The target is translation initiation factor IF-1 from the chloroplasts of green plants.

Target sequence: MTTNKKENFKQNGLKLKGVVKQCLSNGMFYVKLENNFQVLAHLSGKIRRNSIRILLGDNVIVELSPYDLSRGRILYRLNQKKK

Starting antibody, heavy and light variable domains: VH: QVQLQESGPGLVKPSETLSLTCTVSGGSVSAKDSIWGWIRQPPGKGLEWIGSIVPSEYTYYNPSLKSRVTISVDTSKNQFSLKMNSMTAADTAVYYCARHLIRVDYGDGGDSYLFIAYWGQGTLVTVSS VL: QSALTQPPSVSGAPGQRVAISCTGSSANIGGGYAVHWYQQLPRTAPKLLIYGKDKRASGVPDRFSGSQSGTSASLVITGLQPEDEADYFCQSGDSKLEGQVFGTGTKVTVL

Predicted structure:
């Protein structure tokens, strides 16, 4: 039997930690990733549904687009509890 | 300053596996901002992206080729490689290794771009019995 | 339609202006993916000419310019010179094909 389930056909995006460097007026964000990529990212549906605000300087996890590695989506906000 | 050089066989028999290597000089294959790719061009025809790798973490493949392509990195030799199984005459092409870069356009609205900044010289691979 | 379509050829005399179209779809150019342009001189590897719609790569003369609107992009060469005789390819990301796509290519002939 082939393993043609949804997971086998979709290309999971690379997930990296990053820091929000700029909040843009169109709901987009520049995020500098741990691998020195700087990408243009939008909020994931999960972030939007949970009304999580993303601010300048936040640590985030970004999933890069398999269609264009210069683009991604913010999946999670990290390290809310800094001193 | 980054230079790319393909190496491998020029002739492959039908149904066999192509194995190509790209040697990187003037930089590290493992540099954090590295994205390495393979592109091919059948003689007299256009360009087709095969796939790309972010070293030690992730590969992205053209879905039309994904089932028979593997891209990998060898940090000890400062190289990355392409393996393509089940070669046919339709796979005869010049194969290029490449380096992608990402650049951002700061401004109202913002944008970011992924493009191919450096190309190797290319190596012709002929699939023939 | 998921590919980027270019005219097969364009021509001009030295000093003239030529334009090369790159026609895409909502899956690529129309989806916000920037177009990049590569020049391939006879019997050589491609090289980057324009990235990010309209930004010239290092060393590219200002007679080369790019633009992008809607689902299409354009490369314009003014002051056409004999050394501009080459094949030109556009490139974009594509969400339907899930990857990177190149245009069909345009041969520029200098008369």
């Amino acid at each position: 039997m082939t393993t043609n389930k949804k997971e086998n056909f979709k290309q999971n995006g690379l997930k990296l930690k990053g820091v929000v460097k700029q909040c843009l007026s169109n709901g987009m964000f520049y995020v500098k990733l741990e691998n020195n990529f700087q990408v243009l990212a939008h909020l994931s549906g999960k972030i939007r549904r949970n009304s999580i605000r993303i601010l300048l300087g936040d640590n985030v996890i970004v999933e890069l687009s398999p269609y264009d590695l210069s683009r991604g989506r913010i999946l999670y906000r990290l390290n809310q509890k800094k001193k | 300053q980054v230079q790319l050089q393909e190496s491998g066989p020029g002739l492959v028999k039908p149904s066999e596996t192509l194995s190509l290597t790209c040697t990187v000089s003037g930089g590290s294959v493992s540099a954090k901002d590295s994205i390495w790719g393979w592109i091919r061009q059948p003689p007299g025809k256009g360009l087709e992206w095969i796939g790309s790798i972010v070293p030690s973490e992730y590969t992205y493949y053209n879905p039309s080729l994904k089932s028979r392509v593997t891209i990998s990195v060898d940090t000890s030799k400062n190289q990355f490689s392409l393996k393509m199984n089940s070669m046919t005459a339709a796979d005869t092409a010049v194969y290029y290794c490449a380096r992608h870069l990402i650049r951002v356009d700061y401004g109202d609205g913002g944008d970011s771009y992924l493009f191919i900044a450096y190309w190797g010289q290319g190596t012709l691979v002929t699939v023939s019995s | 339609q998921s590919a980027l379509t270019q005219p097969p050829s364009v021509s001009g005399a030295p000093g003239q202006r030529v334009a090369i179209s790159c026609t895409g779809s909502s899956a690529n150019i129309g989806g916000g993916y920037a177009v990049h342009w590569y020049q391939q001189l006879p019997r050589t590897a491609p090289k980057l000419l324009i990235y990010g719609k309209d930004k010239r790569a290092s060393g590219v003369p200002d007679r080369f310019s790019g633009s992008q609107s809607g689902t299409s992009a354009s490369l314009v060469i003014t002051g056409l010179q004999p050394e501009d005789e080459a094949d030109y390819f556009c490139q974009s990301g594509d969400s339907k094909l899930e990857g990177q796509v190149f245009g069909t290519g345009t041969k520029v002939t200098v008369l």

Every structure and every change in binding described here is computed by a model; none of it has been measured in a laboratory.

Q: Residues are numbered sequentially along each antibody chain. The first candidate carries heavy Y58H/Y106H/S112N. Y58, in the second heavy-chain binding loop (CDR-H2), hydrogen-bonds through its side chain to the backbone of the target's N12 and packs on G13 and L14. Y106, in CDR-H3, packs on the target's Y30 and Q38 and hydrogen-bonds to Q38. S112, also in CDR-H3, hydrogen-bonds to S70. What happens when all three change?

A: Predicted affinity falls steeply, and the starting antibody remains the best design so far. The model finds no dependable placement for the new side chains, so their contacts can't be read. One possible factor is size: asparagine is larger than serine and may crowd the spot beside S70. The three mutations come together, so none can be singled out.

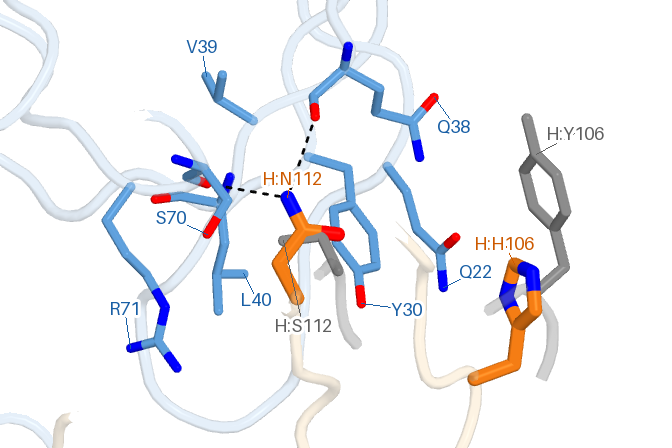
Close-up of heavy Y106H and S112N near the target's Y30, Q38, S70 and R71, with old side chains in gray, new ones in orange and target residues in blue. Only one of the repeated predictions is pictured each time, with dashes for its possible hydrogen bonds; the description keeps to bonds found in a majority of the models.

Q: The next candidate is heavy Y106W/G109V/Y113H, all in CDR-H3. Y106 has the contacts just described, G109 makes a backbone hydrogen bond to the target's N26, and Y113 only grazes S70. How does this set compare?

A: Predicted affinity hardly moves, so the mutations are not kept. W106 packs on the target's Q22, Y30 and Q38 but no longer hydrogen-bonds to Q38. V109 touches L24, S25 and N26 lightly, without the old backbone bond, and H113 still grazes S70. Nearby, D108 gains a backbone bond with S25, and S112 now packs on S70. Gains and losses may simply offset each other; tryptophan at least keeps a broad aromatic surface against Y30.

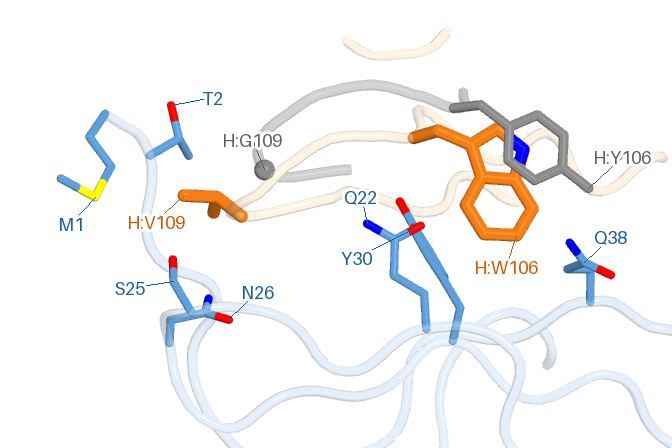
Close-up of heavy Y106W and G109V with the target's Q22, S25, N26, Y30 and Q38.

Q: Heavy G109I is now paired with light G99A. G109 makes its backbone bond to the target's N26, while light G99, in CDR-L3, has only a faint contact with Y67. What do two larger side chains do here?

A: Predicted affinity rises, and both mutations carry forward in a new best design so far. The contacts don't explain why. I109 lies only lightly against S25 and N26, and A99 still just grazes Y67. Light Y33 gains a hydrogen bond to Y67, but heavy K32 stops packing on N35, V54 loses L14, and S112 loses a backbone bond to S70.

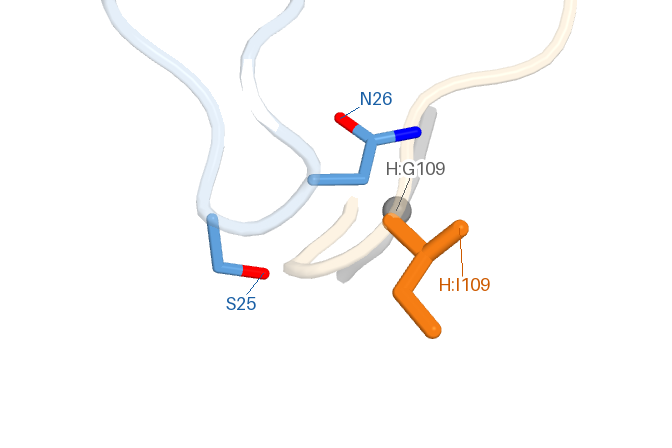
Close-up of heavy G109I with the target's S25 and N26.

Q: This candidate has a single mutation, heavy I35L. I35 sits in CDR-H1 and packs on the target's F37 and L69. Can leucine, an equally greasy side chain of the same size, stand in for it?

A: Predicted affinity falls, and I35 stays. L35 still packs on L69 but no longer on F37, while K32 regains its packing on N35. Since this mutation is alone, the result belongs to it. The likely reason is the lost nonpolar contact with F37: leucine has the same size but branches differently.

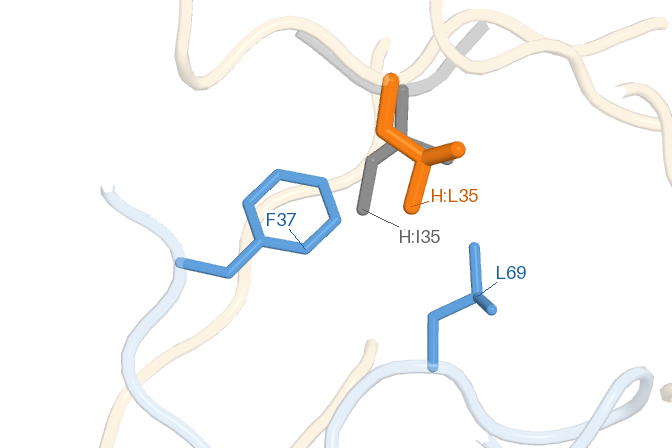
Close-up of heavy I35L with the target's F37 and L69.

Q: Another lone mutation follows, heavy V54P. V54, in CDR-H2, packs on the target's F37 in the best design so far. What does proline do there?

A: It costs a great deal of predicted affinity, and V54 is retained. No reliable placement emerges for P54, so there are no new contacts to compare. Both residues are nonpolar, so greasiness alone is unlikely to be the issue; proline's rigid ring may not suit the loop at this point.

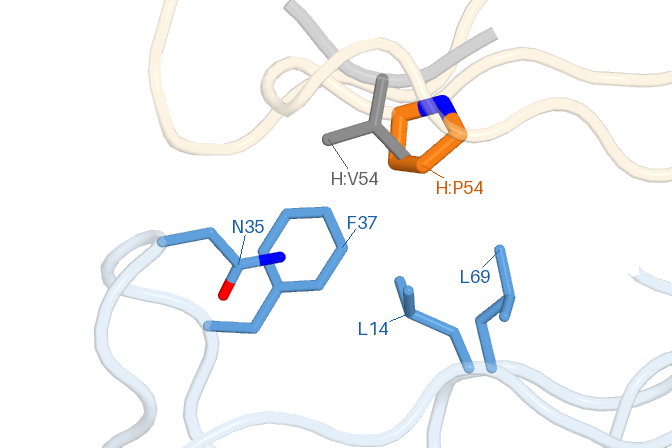
Close-up of heavy V54P with the target's L14, N35, F37 and L69.

Q: The next candidate tests heavy Y60R by itself. Y60, in CDR-H2, packs on the target's P66 and L69, and its side chain hydrogen-bonds to the backbone of L14. How does a long, positively charged side chain fare in that place?

A: Predicted affinity drops sharply, so Y60 is kept. The model can't place R60 with confidence. A plausible reason is that a charge is a poor partner for the nonpolar surfaces of P66 and L69, which suit an aromatic ring.

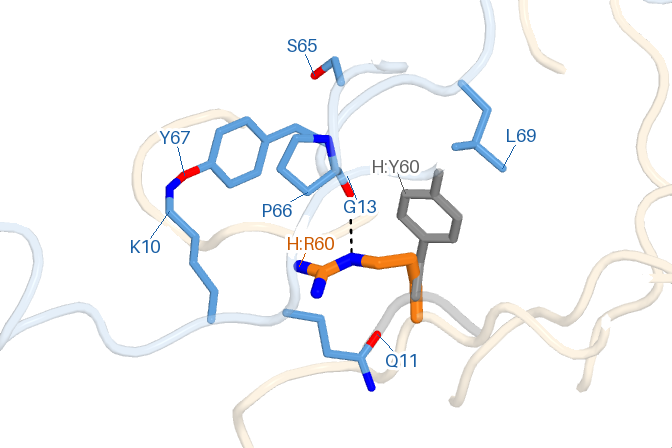
Close-up of heavy Y60R with the target's Q11, G13, P66, Y67 and L69.

Q: Position 60 changes again in heavy Y60D/V104H/G110F. Y60 has the contacts just given. V104, in CDR-H3, packs on the target's Y30 and Q38, and G110, in the same loop, lies lightly against L24 and L40. What is the combined effect?

A: Again there is a large predicted loss, and all three mutations are dropped. None of the new side chains settles into a trustworthy position. Aspartate would bring a charge to the same nonpolar patch at P66 and L69, which may hurt, but the other two mutations could be equally responsible.

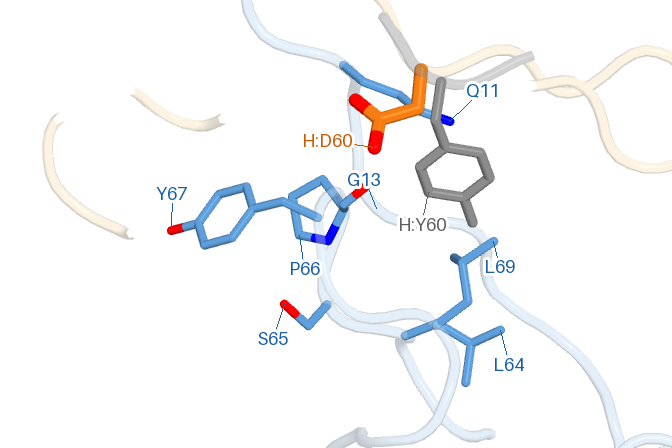
Close-up of heavy Y60D with the target's Q11, G13, P66, Y67 and L69.

Q: Now comes heavy I35V/Y106F/S112I. I35 packs on the target's F37 and L69, and Y106 packs on Y30. The side chain of S112 hydrogen-bonds to S70, including its backbone, and to R71. How does the more nonpolar set perform?

A: Predicted affinity falls by a wide margin, leaving the best design so far unchanged. No confident arrangement is available for the three new residues. Isoleucine is larger than serine and can't form side-chain hydrogen bonds, which may cost the contacts to S70 and R71. Valine and phenylalanine arrive at the same time, so their shares remain unknown.

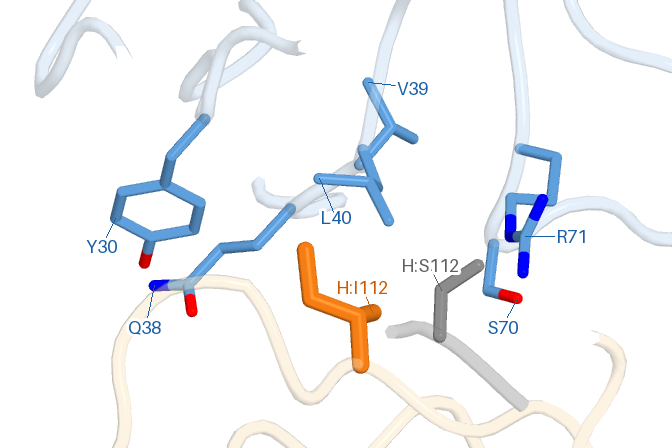
Close-up of heavy S112I with the target's Y30, Q38, S70 and R71.

Q: The candidate after that is heavy Y58R/D108P. Y58 hydrogen-bonds through its side chain to the backbone of the target's N12 and G13 and packs on G13 and L14. D108, in CDR-H3, is joined to S25 by backbone hydrogen bonds. Do these replacements hold the interface?

A: Not according to the model: predicted affinity falls steeply, and neither mutation is kept. With no dependable placement for R58 or P108, the contacts offer no explanation, and the candidate can't show which mutation matters more.

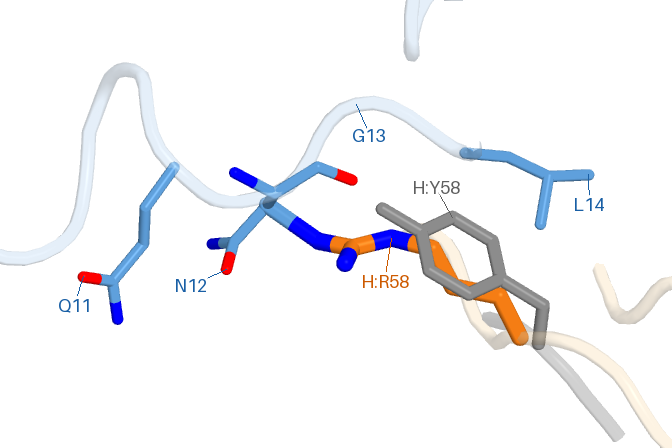
Close-up of heavy Y58R with the target's Q11, N12, G13 and L14.

Q: Heavy Y58A/S112D/L114M comes next. Y58 and S112 have the contacts already described, and L114, near the end of CDR-H3, packs on the target's D68. What follows from changing all three?

A: A large fall in predicted affinity, so the old residues remain. The model gives no reliable position for A58, D112 or M114. Alanine removes the ring that covers G13 and L14, a likely loss of packing, though the other two mutations may contribute just as much.

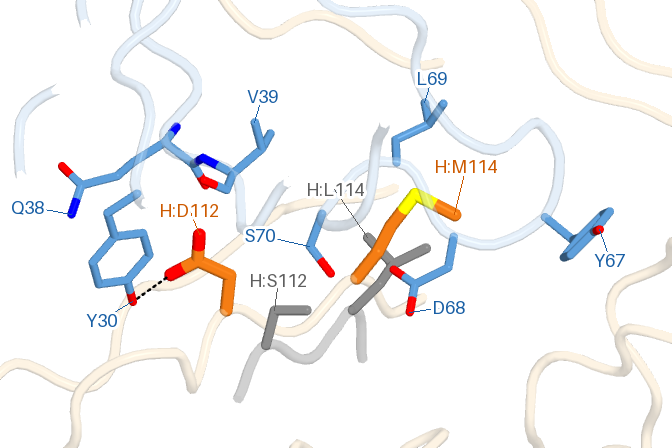
Close-up of heavy S112D and L114M with the target's Y30, Q38, D68, L69 and S70.

Q: One mutation on each chain makes the next candidate, heavy Y58S with light S95R. Y58 keeps its contacts with N12, G13 and L14, and light S95, in CDR-L3, packs on the target's Y67. What changes?

A: Predicted affinity falls, though less severely than in the previous candidate, and neither mutation is adopted. S58 packs only on L14, R95 still packs on Y67, and the whole antibody shifts on the target. Serine is probably too small to replace tyrosine's reach, but the part played by R95 can't be separated.

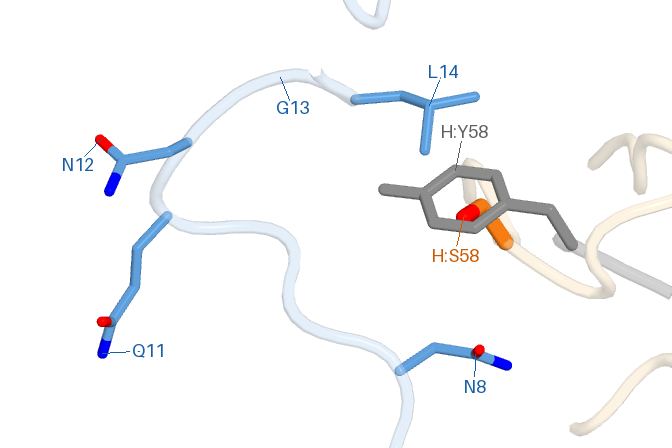
Close-up of heavy Y58S with the target's N8, Q11, N12, G13 and L14.

Q: Light G93A is tried alone. G93, in CDR-L3, has no steady contact with the target. Does one added methyl group matter?

A: Predicted affinity rises, and light G93A joins the best design so far. A93 packs on the target's D68, and heavy K32 again packs on N35. The credit here belongs to this one mutation; the likely reason is that alanine offers a small surface where glycine has no side chain.

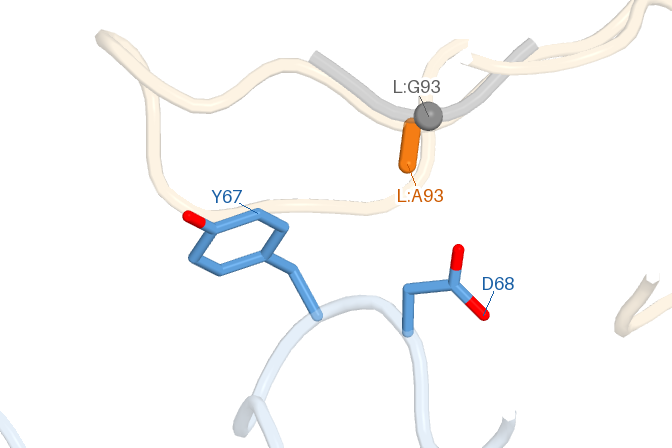
Close-up of light G93A with the target's Y67 and D68.

Q: Heavy D108P/I109G returns to the tip of CDR-H3. D108 is bonded to S25 through its backbone, and I109 packs on the target's N26. What happens when both contacts are put at risk?

A: Predicted affinity stays about level, so the best design so far stands. P108 has no steady contact, and G109 only skims L24 and N26, while K32 gains packing on N36. The S25 bonds may therefore matter little in this setting, although the paired change at 109 leaves that uncertain.

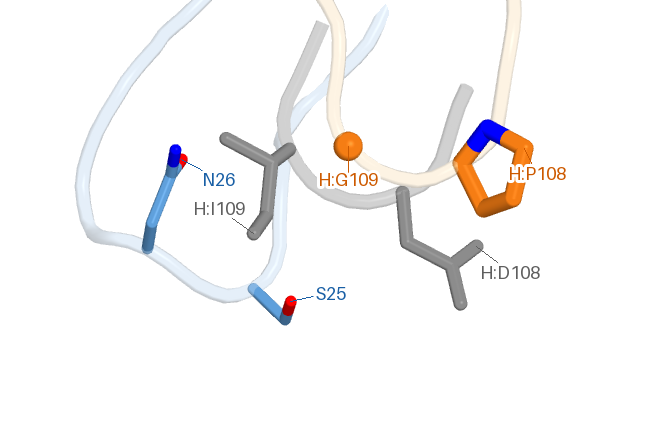
Close-up of heavy D108P and I109G with the target's S25 and N26.

Q: Another candidate combines heavy Y60F/I109R/L114E. Y60 packs on the target's P66 and L69, I109 packs on N26, and L114 packs on D68 and L69. How do these three work together?

A: Predicted affinity rises, and all three enter the new best design so far. F60 packs on L14, P66 and L69. R109 makes a backbone hydrogen bond to N26. E114 packs on L69 and hydrogen-bonds to its backbone, despite sitting near the like-charged D68, and Y113 gains a backbone bond to S70. Phenylalanine probably suits the nonpolar patch because it keeps the aromatic ring without the hydroxyl, but the gain belongs to the set.

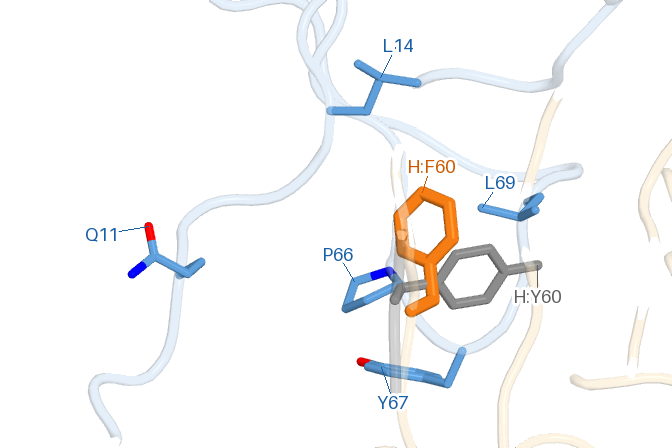
Close-up of heavy Y60F with the target's Q11, L14, P66, Y67 and L69.

Q: Next is heavy D105V/R109Q with light A93T. D105, in CDR-H3, makes a backbone hydrogen bond to the target's Y30, R109 makes one to N26, and light A93 now packs on Y67. Do the substitutes preserve these links?

A: Only in part, and predicted affinity falls heavily; none is kept. V105 retains its backbone bond to Y30, Q109 packs on N26 without the bond, and T93 still packs on Y67. The antibody shifts, losing the Y113 bond to S70 and light Y33's packing on Y67. These modest losses don't clearly account for so large a drop.

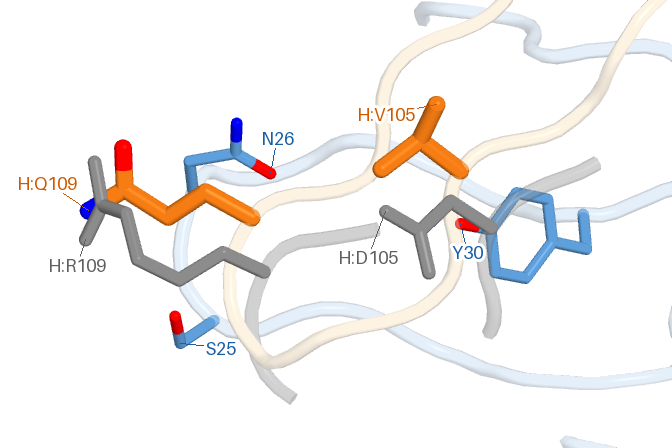
Close-up of heavy D105V and R109Q with the target's S25, N26 and Y30.

Q: Arginine returns at position 58 in heavy Y58R/T59A with light S95D. Y58 now packs on the target's L14, T59 has no steady contact, and light S95 packs on Y67. What does this combination do?

A: Predicted affinity rises, and the three mutations form the new best design so far. R58 packs on L14 and hydrogen-bonds to the backbone of N12, while A59 grazes Q11. D95 hydrogen-bonds to N4 and Y67, makes a backbone bond to K6 and packs on K6. A negative charge beside positively charged K6 is a likely advantage, though no single mutation can claim the gain.

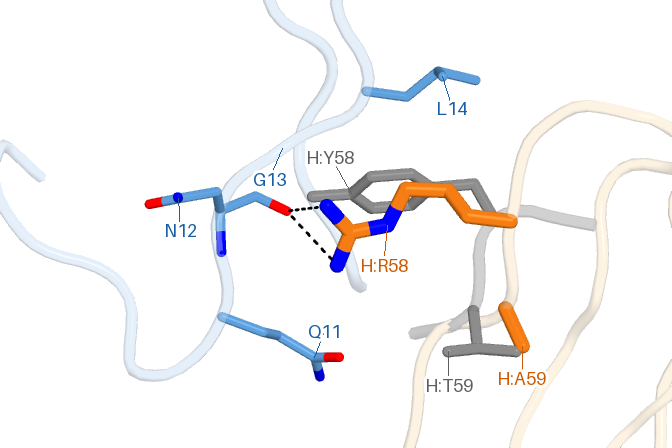
Close-up of heavy Y58R and T59A with the target's Q11, N12, G13 and L14.

Q: Three leucines make up heavy R58L/I102L/R109L. R58 and R109 have the contacts just described, and I102, in CDR-H3, packs on the target's F37, L69 and S70. Can nonpolar side chains take over?

A: They roughly break even: predicted affinity is essentially unchanged, and the mutations are not adopted. L58 keeps L14 but loses the N12 bond, L102 keeps all three partners, and L109 packs on N26 without the backbone bond. Heavy K66 gains packing on Q11, while light E98 loses F9. Retained nonpolar packing may balance the lost polar contacts.

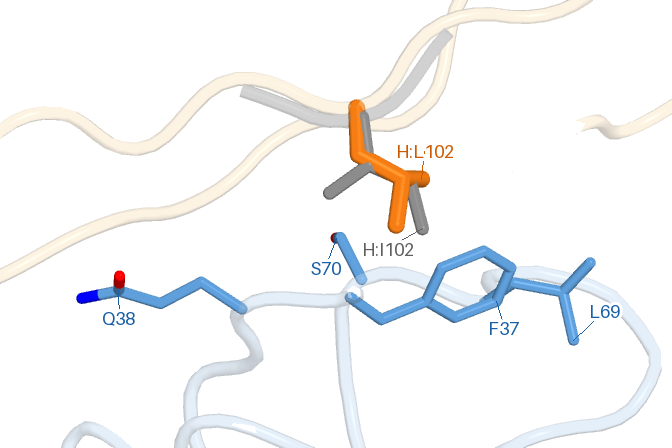
Close-up of heavy I102L with the target's F37, Q38, L69 and S70.

The overall best is therefore the design with heavy Y58R/T59A/Y60F/G109R/L114E and light G93A/S95D/G99A. Its predicted affinity is far higher than that of the starting antibody.

Final antibody, heavy and light variable domains: VH: QVQLQESGPGLVKPSETLSLTCTVSGGSVSAKDSIWGWIRQPPGKGLEWIGSIVPSERAFYNPSLKSRVTISVDTSKNQFSLKMNSMTAADTAVYYCARHLIRVDYGDRGDSYEFIAYWGQGTLVTVSS VL: QSALTQPPSVSGAPGQRVAISCTGSSANIGGGYAVHWYQQLPRTAPKLLIYGKDKRASGVPDRFSGSQSGTSASLVITGLQPEDEADYFCQSADDKLEAQVFGTGTKVTVL

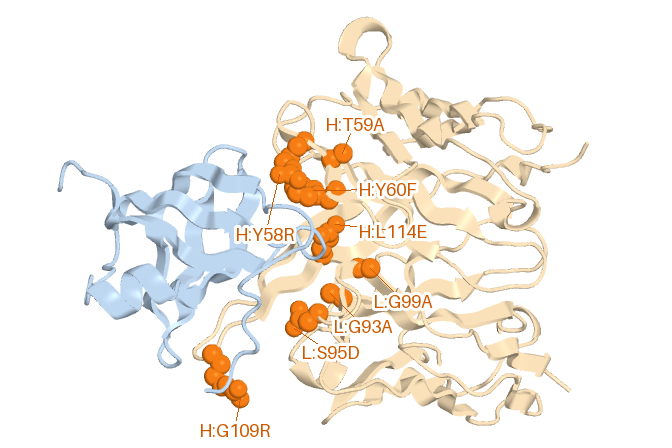
The whole final complex, with the target in pale blue, the binder in pale orange and the side chains that differ from the start as orange spheres.

Q: What does this target want from a binder?

A: The predictions favor a nonpolar core with polar contacts around it. Heavy I35, V54 and I102 cover the target's F37, with L14 or L69 alongside. Leucine at 35 and proline at 54 each lower predicted affinity on their own, whereas leucine at 102 is tolerated within a set. Heavy 60 favors an aromatic ring against L14, P66 and L69; arginine there is harmful alone, and aspartate appears only in a losing set.

Heavy 58 seems to need reach across L14 toward N12. Arginine appears in both a losing and a winning set, leucine in a neutral one, and histidine, alanine and serine only in losing ones. Heavy V104 and Y106 cover Y30 and Q38. At 106, tryptophan is tolerated in a set, while histidine and phenylalanine occur only in sets that lose heavily.

Small, polar S112 is worth keeping beside S70 and R71, since every set that replaces it does badly, and heavy D111 offers R71 an opposite charge. Heavy 109 accepts varied side chains, so it looks like a place for adjustment rather than an anchor.

On the light chain, alanine at 93 helps by itself. An acid at 95, together with E98, suits the positively charged K6, whereas arginine at 95 appears only in a losing set. The main things to avoid are charge against the P66 and L69 patch, proline at heavy 54 and bulk in place of S112, with the last still unproven as a separate cause.